Polar edges, greasy middle: designing a binder for a dehydrogenase domain

A binding site that mixes oily and charged surface poses an awkward problem. Nonpolar side chains gain by burying themselves against the oily parts, yet every charge or polar group they cover must be compensated or left in water. The target here, an alcohol dehydrogenase catalytic domain-containing protein from Capnocytophaga, has such a site: strands rich in valine, leucine and phenylalanine, bordered by loops carrying serine, threonine, arginine, glutamate and lysine. The binder is a small 92-residue protein, mostly helical. The structures and the verdicts below are computed, one model's view of the interface, and nothing here was measured in a lab.

Target sequence: MKAIVIYQAGDAHQLQVEERPIPTLKEGWTLVKVKGFGINRSEIFTRQGHSPSVVFPCILGIECVGVVEATTSPTLRVGQTVVSLMGEMGRAFDGSYAEYTLLPNAQVYPITSSLIEQYRVPVAPEKVFALDEIVAAHQYVESSAGYGKVVVLN

Starting binder sequence: SKKKFLKRLRFKDLVKNAKSEKYQTKLIKAVAKDKKEEKELKSLMKKISKQVDKMDTKDFTKEELLDTMGGFFFLLMFLMFDKGGDITEDDD

In silico complex, binder last:
């Protein structure tokens, strides 16, 4: 799978686009096919080395919208749209900056909406990037006086 | 007023009010198609809020937690809304 790995703190160029194995499912966890995520300023601070609990190398990303690819949860189903936020995602375990992410069942929340499409309301993301444009996405957020959300879509 | 609230909705408002239960209720009522969807979205927003409340403040300031929560609500609204079809089909 395409994934964004960081090996050391620094500027946005520290984010490396790599081919990595899809995570192996394990008991208590759900494999999510990532549809999208936003860029958060806390992720920029972590990239810069300001998150003392985070150990590199890792895959960043503290939020996720996606689809269940495989699960050990008795209440989730393959093909179900799910969301996850925070916990140790993109911190103690690899996060959402990838095509797939492995998440603890307890923080995977199904949503009843089956649609993931842009421009549902009068407010739109400030900018949308592809996963392999992650360096540009971070640079945009750092340079922006922006009042909007920057989103990555797979 | 639902349409007026959505037309005036800004990222900064979501961030500022992310933890306000009153604001969350107003947001849910503006975006939900029916009362079943209101209930489901309210349950989801409670789960998200509890997850954010558990975060260790040594790595996150209170401002960063609000920014992340409000930003996540914006992402959900951007990705979840359907202009032309059903967003929930399972009533049973």
């Amino acid at each position: 799978m395409k994934a964004i790995v960081i090996y050391q703190a620094g500027d946005a160029h520290q984010l490396q686009v790599e081919e990595r194995p899809i995570p192996t499912l394990k008991e208590g966890w759900t494999l999510v096919k990532v549809k999208g995520f936003g860029i958060n300023r806390s992720e920029i601070f972590t990239r810069q080395g300001h998150s003392p609990s985070v150990v590199f190398p890792c895959i960043l990303g503290i939020e996720c919208v996606g689809v269940v690819e495989a699960t050990t949860s008795p209440t989730l189903r393959v093909g179900q749209t799910v969301v996850s936020l925070m916990g140790e995602m993109g911190r103690a375990f690899d996060g959402s900056y990838a095509e797939y992410t492995l998440l603890p069942n307890a923080q995977v929340y199904p949503i009843t909406s089956s649609l993931i499409e842009q421009y549902r309301v009068p407010v739109a993301p400030e900018k949308v990037f592809a996963l392999d444009e992650i360096v540009a996405a971070h640079q945009y957020v750092e340079s922006s006086a922006g009042y909007g959300k920057v989103v990555v879509l797979n | 007023s639902k349409k007026k609230f959505l037309k005036r909705l800004r990222f900064k408002d979501l961030v500022k009010n992310a933890k306000s239960e009153k604001y969350q209720t107003k947001l849910i009522k503006a975006v939900a198609k029916d009362k079943k969807e209101e209930k489901e979205l309210k349950s989801l927003m409670k789960k998200i809020s509890k997850q954010v409340d558990k975060m260790d403040t040594k790595d996150f300031t209170k401002e960063e937690l609000l920014d992340t929560m409000g930003g996540f609500f914006f992402l959900l609204m951007f990705l979840m809304f359907d202009k032309g079809g059903d967003i929930t089909e399972d009533d049973d």

In the starting model, the binder's long last helix lays F72, L75, L76 and L79 against the target's strands, while a nearby loop places M55, D59 and F60 by the target's M86 and R91. Each variant below changes the running best, which begins as this starting design.

Would I to T at position 87 strengthen how the binder grips the target?

Result: No, binding is predicted to stay roughly where it was. I87 sits in the binder's C-terminal tail and has no steady target contact. T87 touches the target's I116 and E117, but a small side chain on a loop probably adds little. The running best keeps I87.

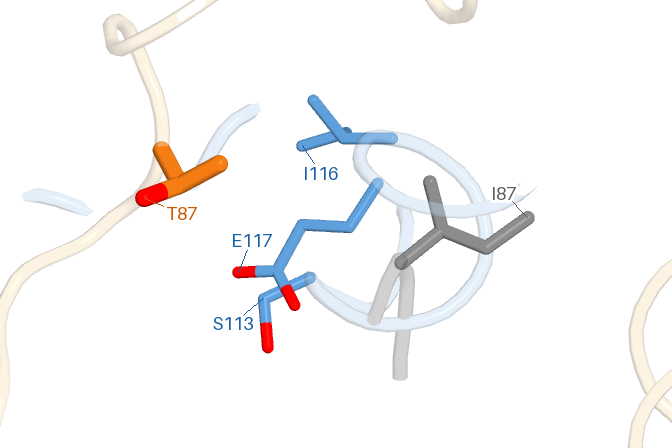
I to T at position 87, with the old binder side chain in gray, the new one in orange and the target's S113, I116 and E117 in blue. Here and below, any dashes link polar atoms that lie close in one sampled model; the text follows the consensus of the predictions, so the two can differ.

Consider M to E at position 55. Does it raise, lower, or preserve binding to the target?

Result: The prediction is that it raises it. M55, in a binder loop, rests on the target's M86 and G87. E55 still touches M86 and adds a hydrogen bond to the backbone of G87, something methionine's nonpolar side chain is poorly suited to offer. That bond plausibly outweighs the nearby like charge of the target's E88. E55 joins the running best.

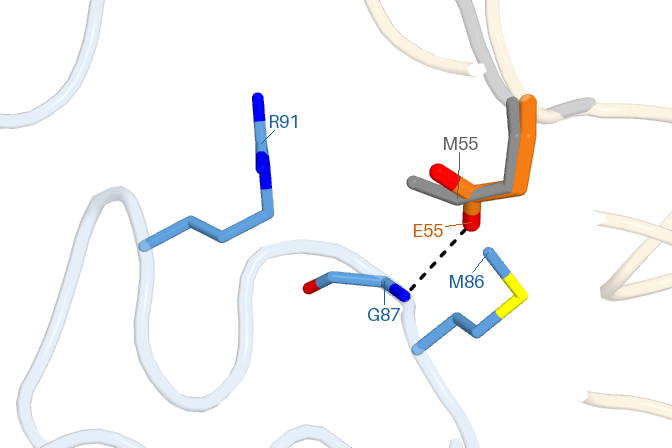
M to E at binder position 55, beside the target's M86, G87 and R91.

Is binding lost with F to E at position 60?

Result: Yes, binding is predicted to decline. F60, in the loop just before the last helix, covers the target's S42, M86 and R91. E60 gains a hydrogen bond to S42 and a salt bridge with R91, but loses M86. The likely reason is that a charged side chain cannot replace the ring's nonpolar contact. F60 stays.

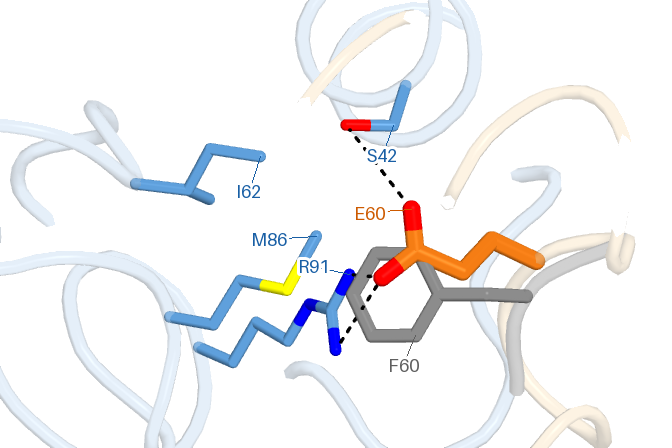
F to E at binder position 60, near the target's S42, I62, M86 and R91.

Does combining D to L at position 59, G to D at 71, F to W at 72 and L to G at 76 weaken binding?

Result: Yes, and by a wide margin in the prediction. L59's backbone hydrogen-bonds to the target's R91, and D71 forms a salt bridge with K149, though it also sits near the like-charged E63. On the same helix, W72 keeps the target's V83 and L85 but drops E63 and S84, and G76 loses L76's contact with V83. Lost nonpolar contact may be part of the cause, but the four edits aren't separated. None is kept.

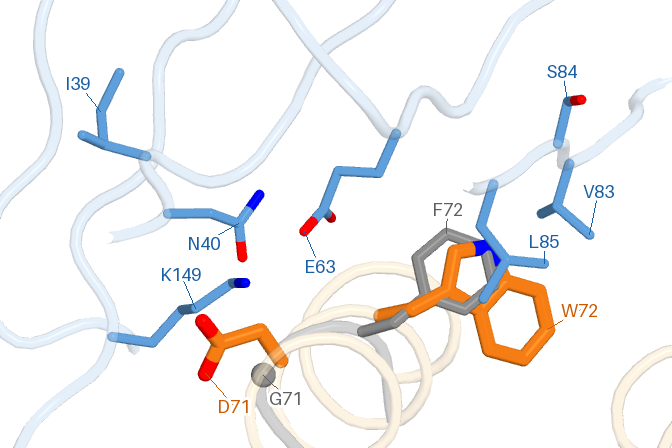
F to W at binder position 72 and G to D at 71, near the target's I39, N40, E63, V83, S84, L85 and K149.

Would T to S at position 57 strengthen how the binder grips the target?

Result: No, the predicted binding barely moves. Position 57 is in a binder loop and has no steady target contact with either residue. Elsewhere, the binder's D67 loses a salt bridge with the target's R41, while V31's backbone gains a hydrogen bond to R120. Swapping one small hydroxyl side chain for another away from the interface would be expected to matter little. T57 stays.

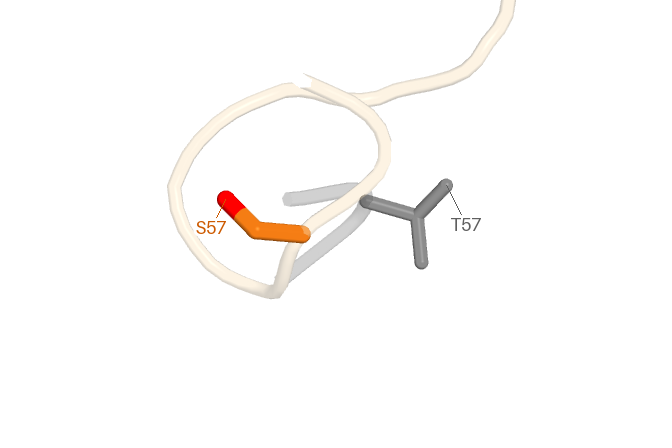
T to S at binder position 57, where no target residue is close enough to be drawn.

Consider F to V at position 60. Does it raise, lower, or preserve binding to the target?

Result: It lowers it, according to the model. V60 is nonpolar like F60, but it reaches only the target's S42, giving up M86 and R91. Elsewhere, E55 gains a salt bridge with R91, which doesn't rescue the variant. The smaller side chain probably covers too little surface. The running best keeps F60.

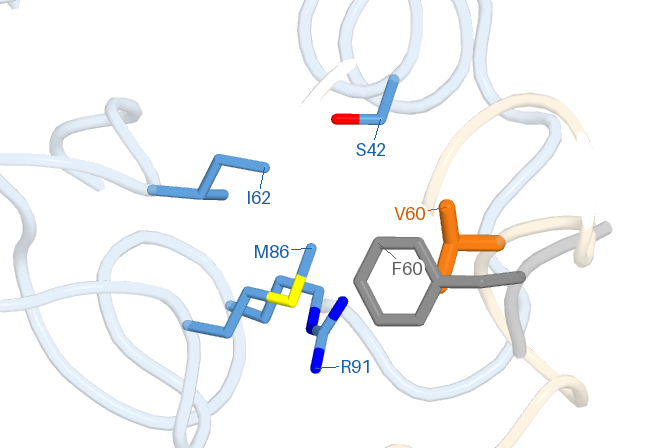
F to V at binder position 60, near the target's S42, I62, M86 and R91.

Is binding lost with E to R at position 64?

Result: Yes, a decline is predicted. E64, near the start of the last helix, touches the target's S42. R64 keeps that contact and adds F45, and the binder's Q51 gains a hydrogen bond to Y109. The contacts alone don't explain the loss: this variant touches more and still ranks lower. E64 stays.

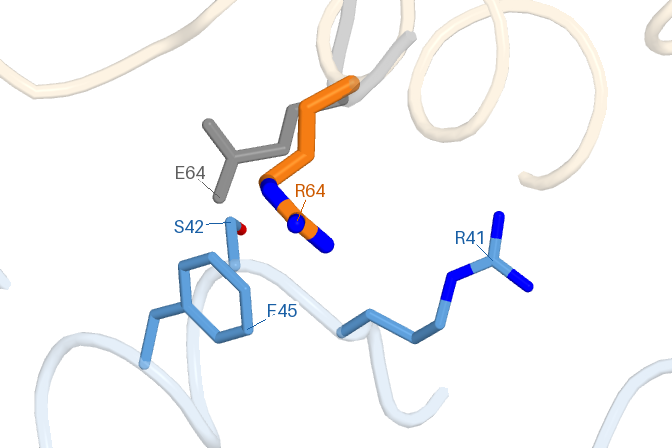
E to R at binder position 64, near the target's R41, S42 and F45.

Does combining F to Y at position 11, E to F at 40, E to W at 55 and L to K at 76 weaken binding?

Result: Yes, the predicted loss is large. In the running best, F11 lies against the target's Y147, G148 and K149, E40 hydrogen-bonds to T112, E55 holds G87's backbone and L76 meets V83. With all four changed, the model can't settle on how the binder sits, so there are no trustworthy new contacts to read. Which edit does the harm is unknown, and all are dropped.

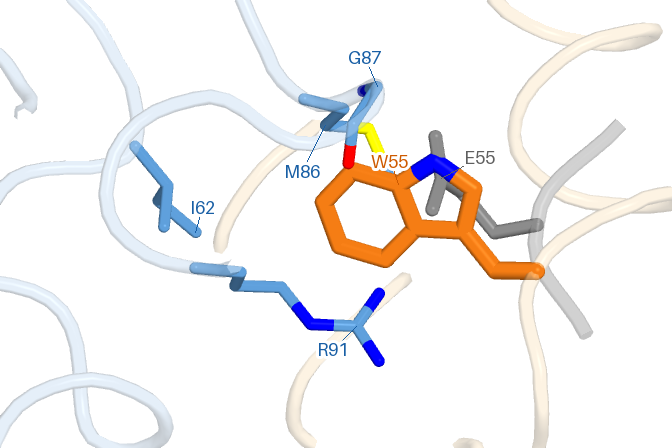
E to W at binder position 55, near the target's I62, M86, G87 and R91.

Would V to L at position 52, F to L at 60, E to L at 64 and L to I at 76, made together, strengthen how the binder grips the target?

Result: No, they are predicted to weaken the grip severely. L52 firms up a light contact with the target's L85 and M86, and L64 reaches R41, S42 and F45. Against that, L60 keeps only S42, and I76 loses steady contact with V83. Extra nonpolar bulk evidently doesn't compensate in the model, though the edits can't be judged singly. The running best is unchanged.

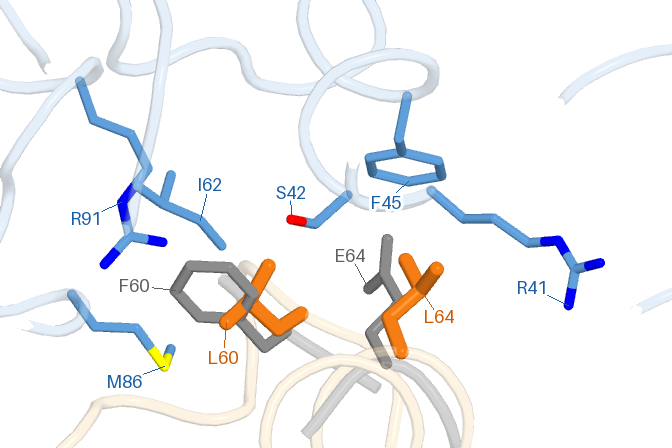
F to L at binder position 60 and E to L at 64, near the target's R41, S42, F45, I62, M86 and R91.

Consider L to K at position 9. Does it raise, lower, or preserve binding to the target?

Result: The prediction is that it lowers it. L9, in a loop near the binder's N-terminus, packs against the target's V123. K9 has no steady contact there. The binder's M77 moves onto V123 but leaves V121. A charged lysine is a poor substitute for leucine beside a valine, which probably accounts for the drop. L9 stays.

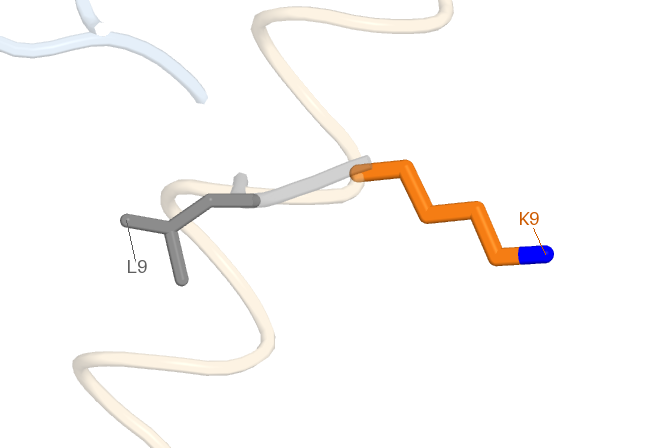
L to K at binder position 9, where no target residue is close enough to be drawn.

Is binding lost with V to A at position 31, F to Y at 60, E to T at 64 and L to V at 79 combined?

Result: Yes, binding is predicted to decline. Y60 keeps all of F60's contacts, with the target's S42, M86 and R91. T64 trades S42 for F45. A31 loses V121, and V79 gives up V65 for a faint touch on I116. The two trimmed nonpolar side chains may contribute, but the variant doesn't isolate them. All four edits are set aside.

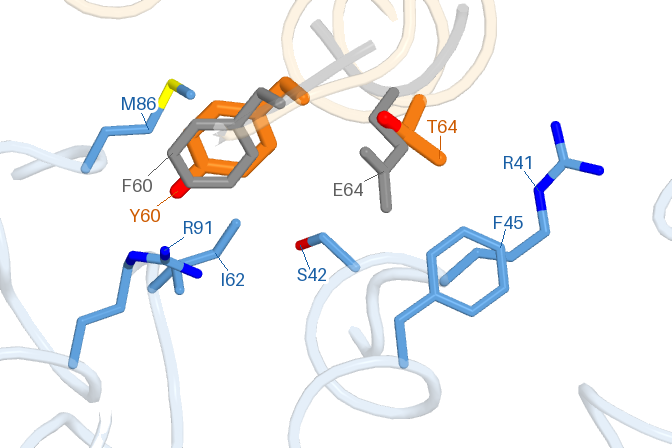
F to Y at binder position 60 and E to T at 64, near the target's R41, S42, F45, I62, M86 and R91.

Does combining E to R at position 64, F to Y at 72, L to V at 76 and F to L at 78 weaken binding?

Result: Yes, strongly, in the model's estimate. Y72 gains hydrogen bonds to the backbone of the target's V83 and S84 but loses E63. V76 swaps V83 for a faint touch on I111, and L78 gives up P125 and V151 for a light one on L153. Smaller side chains at 76 and 78 plausibly leave nonpolar surface uncovered. R64 was already predicted to hurt alone, so the other shares are unclear. Nothing carries forward.

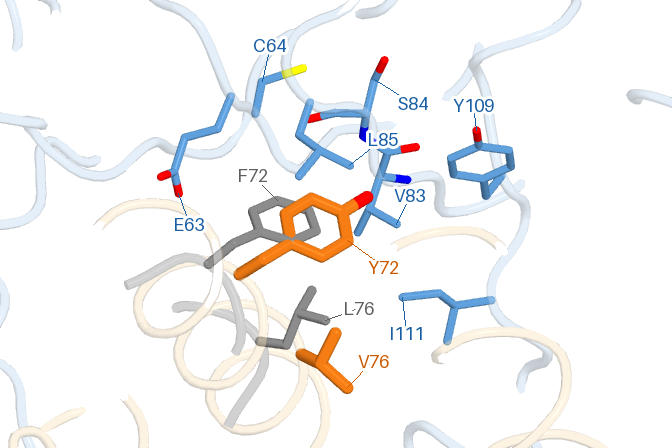
F to Y at binder position 72 and L to V at 76, near the target's E63, C64, V83, S84, L85, Y109 and I111.

Would K to R at position 7, F to Y at 11, F to S at 74 and M to F at 80, made together, strengthen how the binder grips the target?

Result: Yes, they are predicted to strengthen binding. F80, late in the last helix, reaches the target's V65, T81, I111, S113, S114 and L115, where M80 met only L115. Y11 keeps F11's contacts, S74 retains only K149, and R7 loses a faint touch on P122. The larger aromatic side chain at 80 is a plausible source of the gain, but it isn't tested alone. All four edits join the running best.

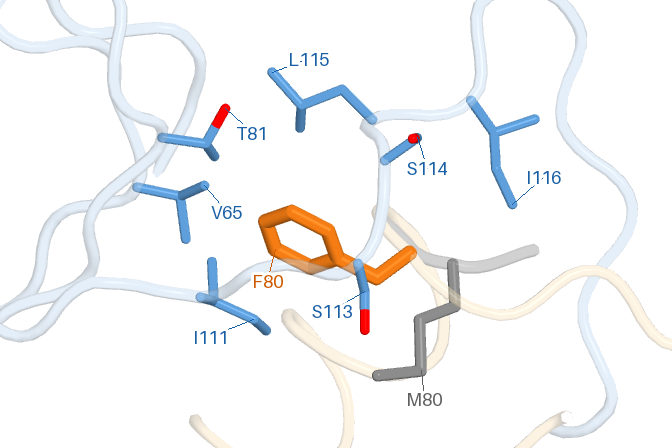
M to F at binder position 80, near the target's V65, T81, I111, S113, S114, L115 and I116.

Consider V to R at position 52, L to M at 65, F to N at 78 and F to R at 80 together. Do they raise, lower, or preserve binding to the target?

Result: They lower it drastically, by prediction. F78 spans the target's Y119, V121, P125, V128, V151 and L153; N78 keeps only P125 of these, adding A124 and a hydrogen bond to V123's backbone. R80 bonds to L115's backbone but loses most of F80's contacts. R52 touches nothing steadily, M65 still meets M86, and the whole binder shifts. Polar replacements for two buried-type aromatics are a likely factor, though not an isolated one. The running best stands.

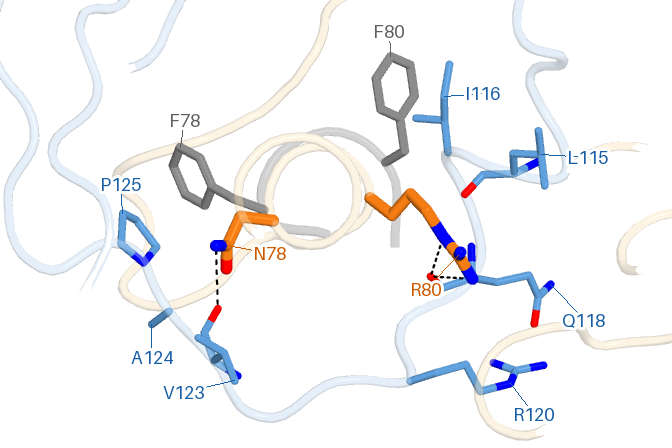
F to R at binder position 80 and F to N at 78, near the target's L115, I116, Q118, R120, V123, A124 and P125.

Is binding lost with E to L at position 37, E to Y at 55, F to Q at 60 and E to H at 64 combined?

Result: Yes, and the predicted decline is large. L37 trades a hydrogen bond with the target's S113 for contact with L115. Y55 touches M86, G87 and R91 but loses the bond to G87's backbone. Q60 keeps S42 alone, while H64 gains R41 and S42 beside F45. Lost polar bonds and a lost aromatic ring may all matter; their shares can't be separated. No edit is kept.

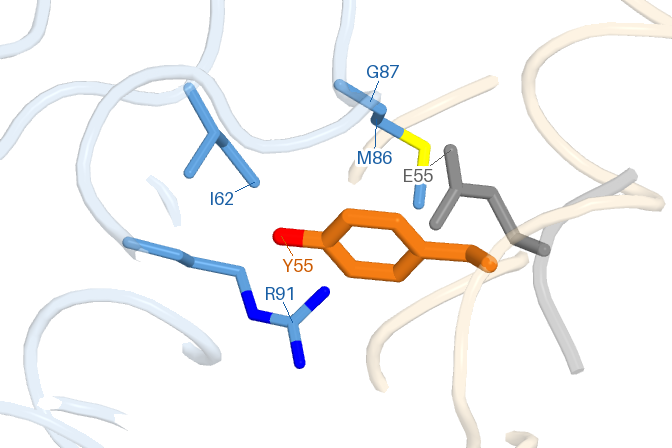
E to Y at binder position 55, near the target's I62, M86, G87 and R91.

Does E to P at position 64 weaken binding?

Result: Yes, it is predicted to do so sharply. P64 loses E64's contact with the target's F45, the binder shifts, and E40 lets go of T112. Proline fits poorly within a helix, so a disturbed helix is the probable reason. E64 stays.

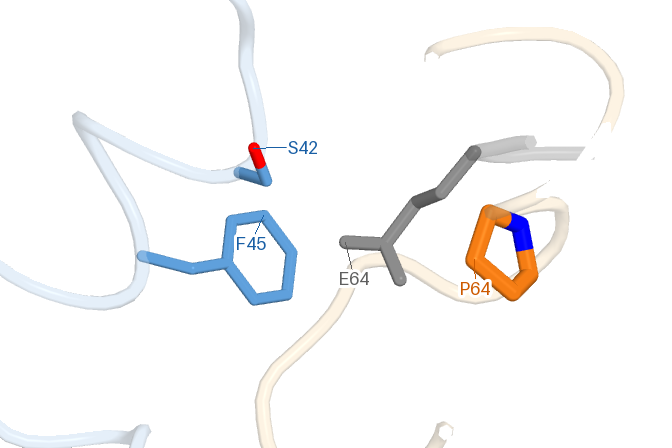
E to P at binder position 64, near the target's S42 and F45.

The overall best is therefore the starting design with five edits: K to R at 7, F to Y at 11, M to E at 55, F to S at 74 and M to F at 80. Its predicted binding is far better than the start's.

Final binder sequence: SKKKFLRRLRYKDLVKNAKSEKYQTKLIKAVAKDKKEEKELKSLMKKISKQVDKEDTKDFTKEELLDTMGGFFSLLMFLFFDKGGDITEDDD

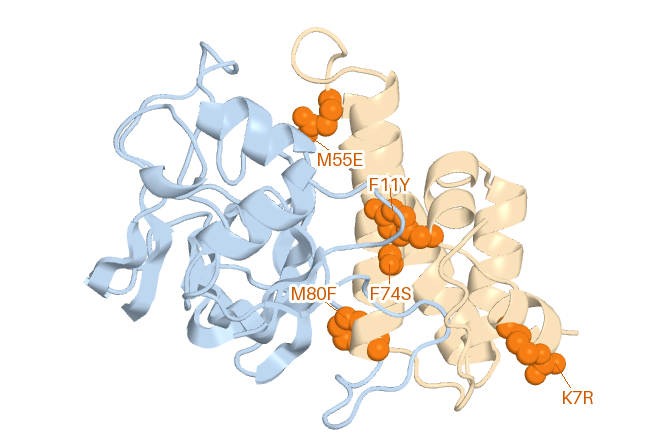
The whole final complex, with the target in pale blue, the binder in pale orange and the side chains that differ from the start as orange spheres.

What does this target want from a binder? The predictions favor a nonpolar core along the last helix: F72, L75, L76, F78, L79 and F80 facing the target's strands and the loops beside them. Every variant that changes 72, 76 or 78 ranks far lower, but always with other edits, so those positions are suspects, not proven anchors. At 80, phenylalanine appears in a winning combination and arginine in a losing one, which favors a large aromatic without settling the matter.

The clearest lessons come from single edits. Position 60 favors phenylalanine over glutamate or valine, and no combination replacing it does better. Position 9 favors leucine over lysine. Position 55 favors glutamate, which can bond to G87's backbone; the aromatics tried there appear only in losing groups. Position 64 favors glutamate too, although the contacts don't say why, and proline there is best avoided. At the polar edge, E37 and E40 offer hydrogen bonds to S113 and T112 that seem worth keeping. Above all, the predictions caution against trading well-packed nonpolar side chains for charge, or counting a new salt bridge as payment for a lost ring.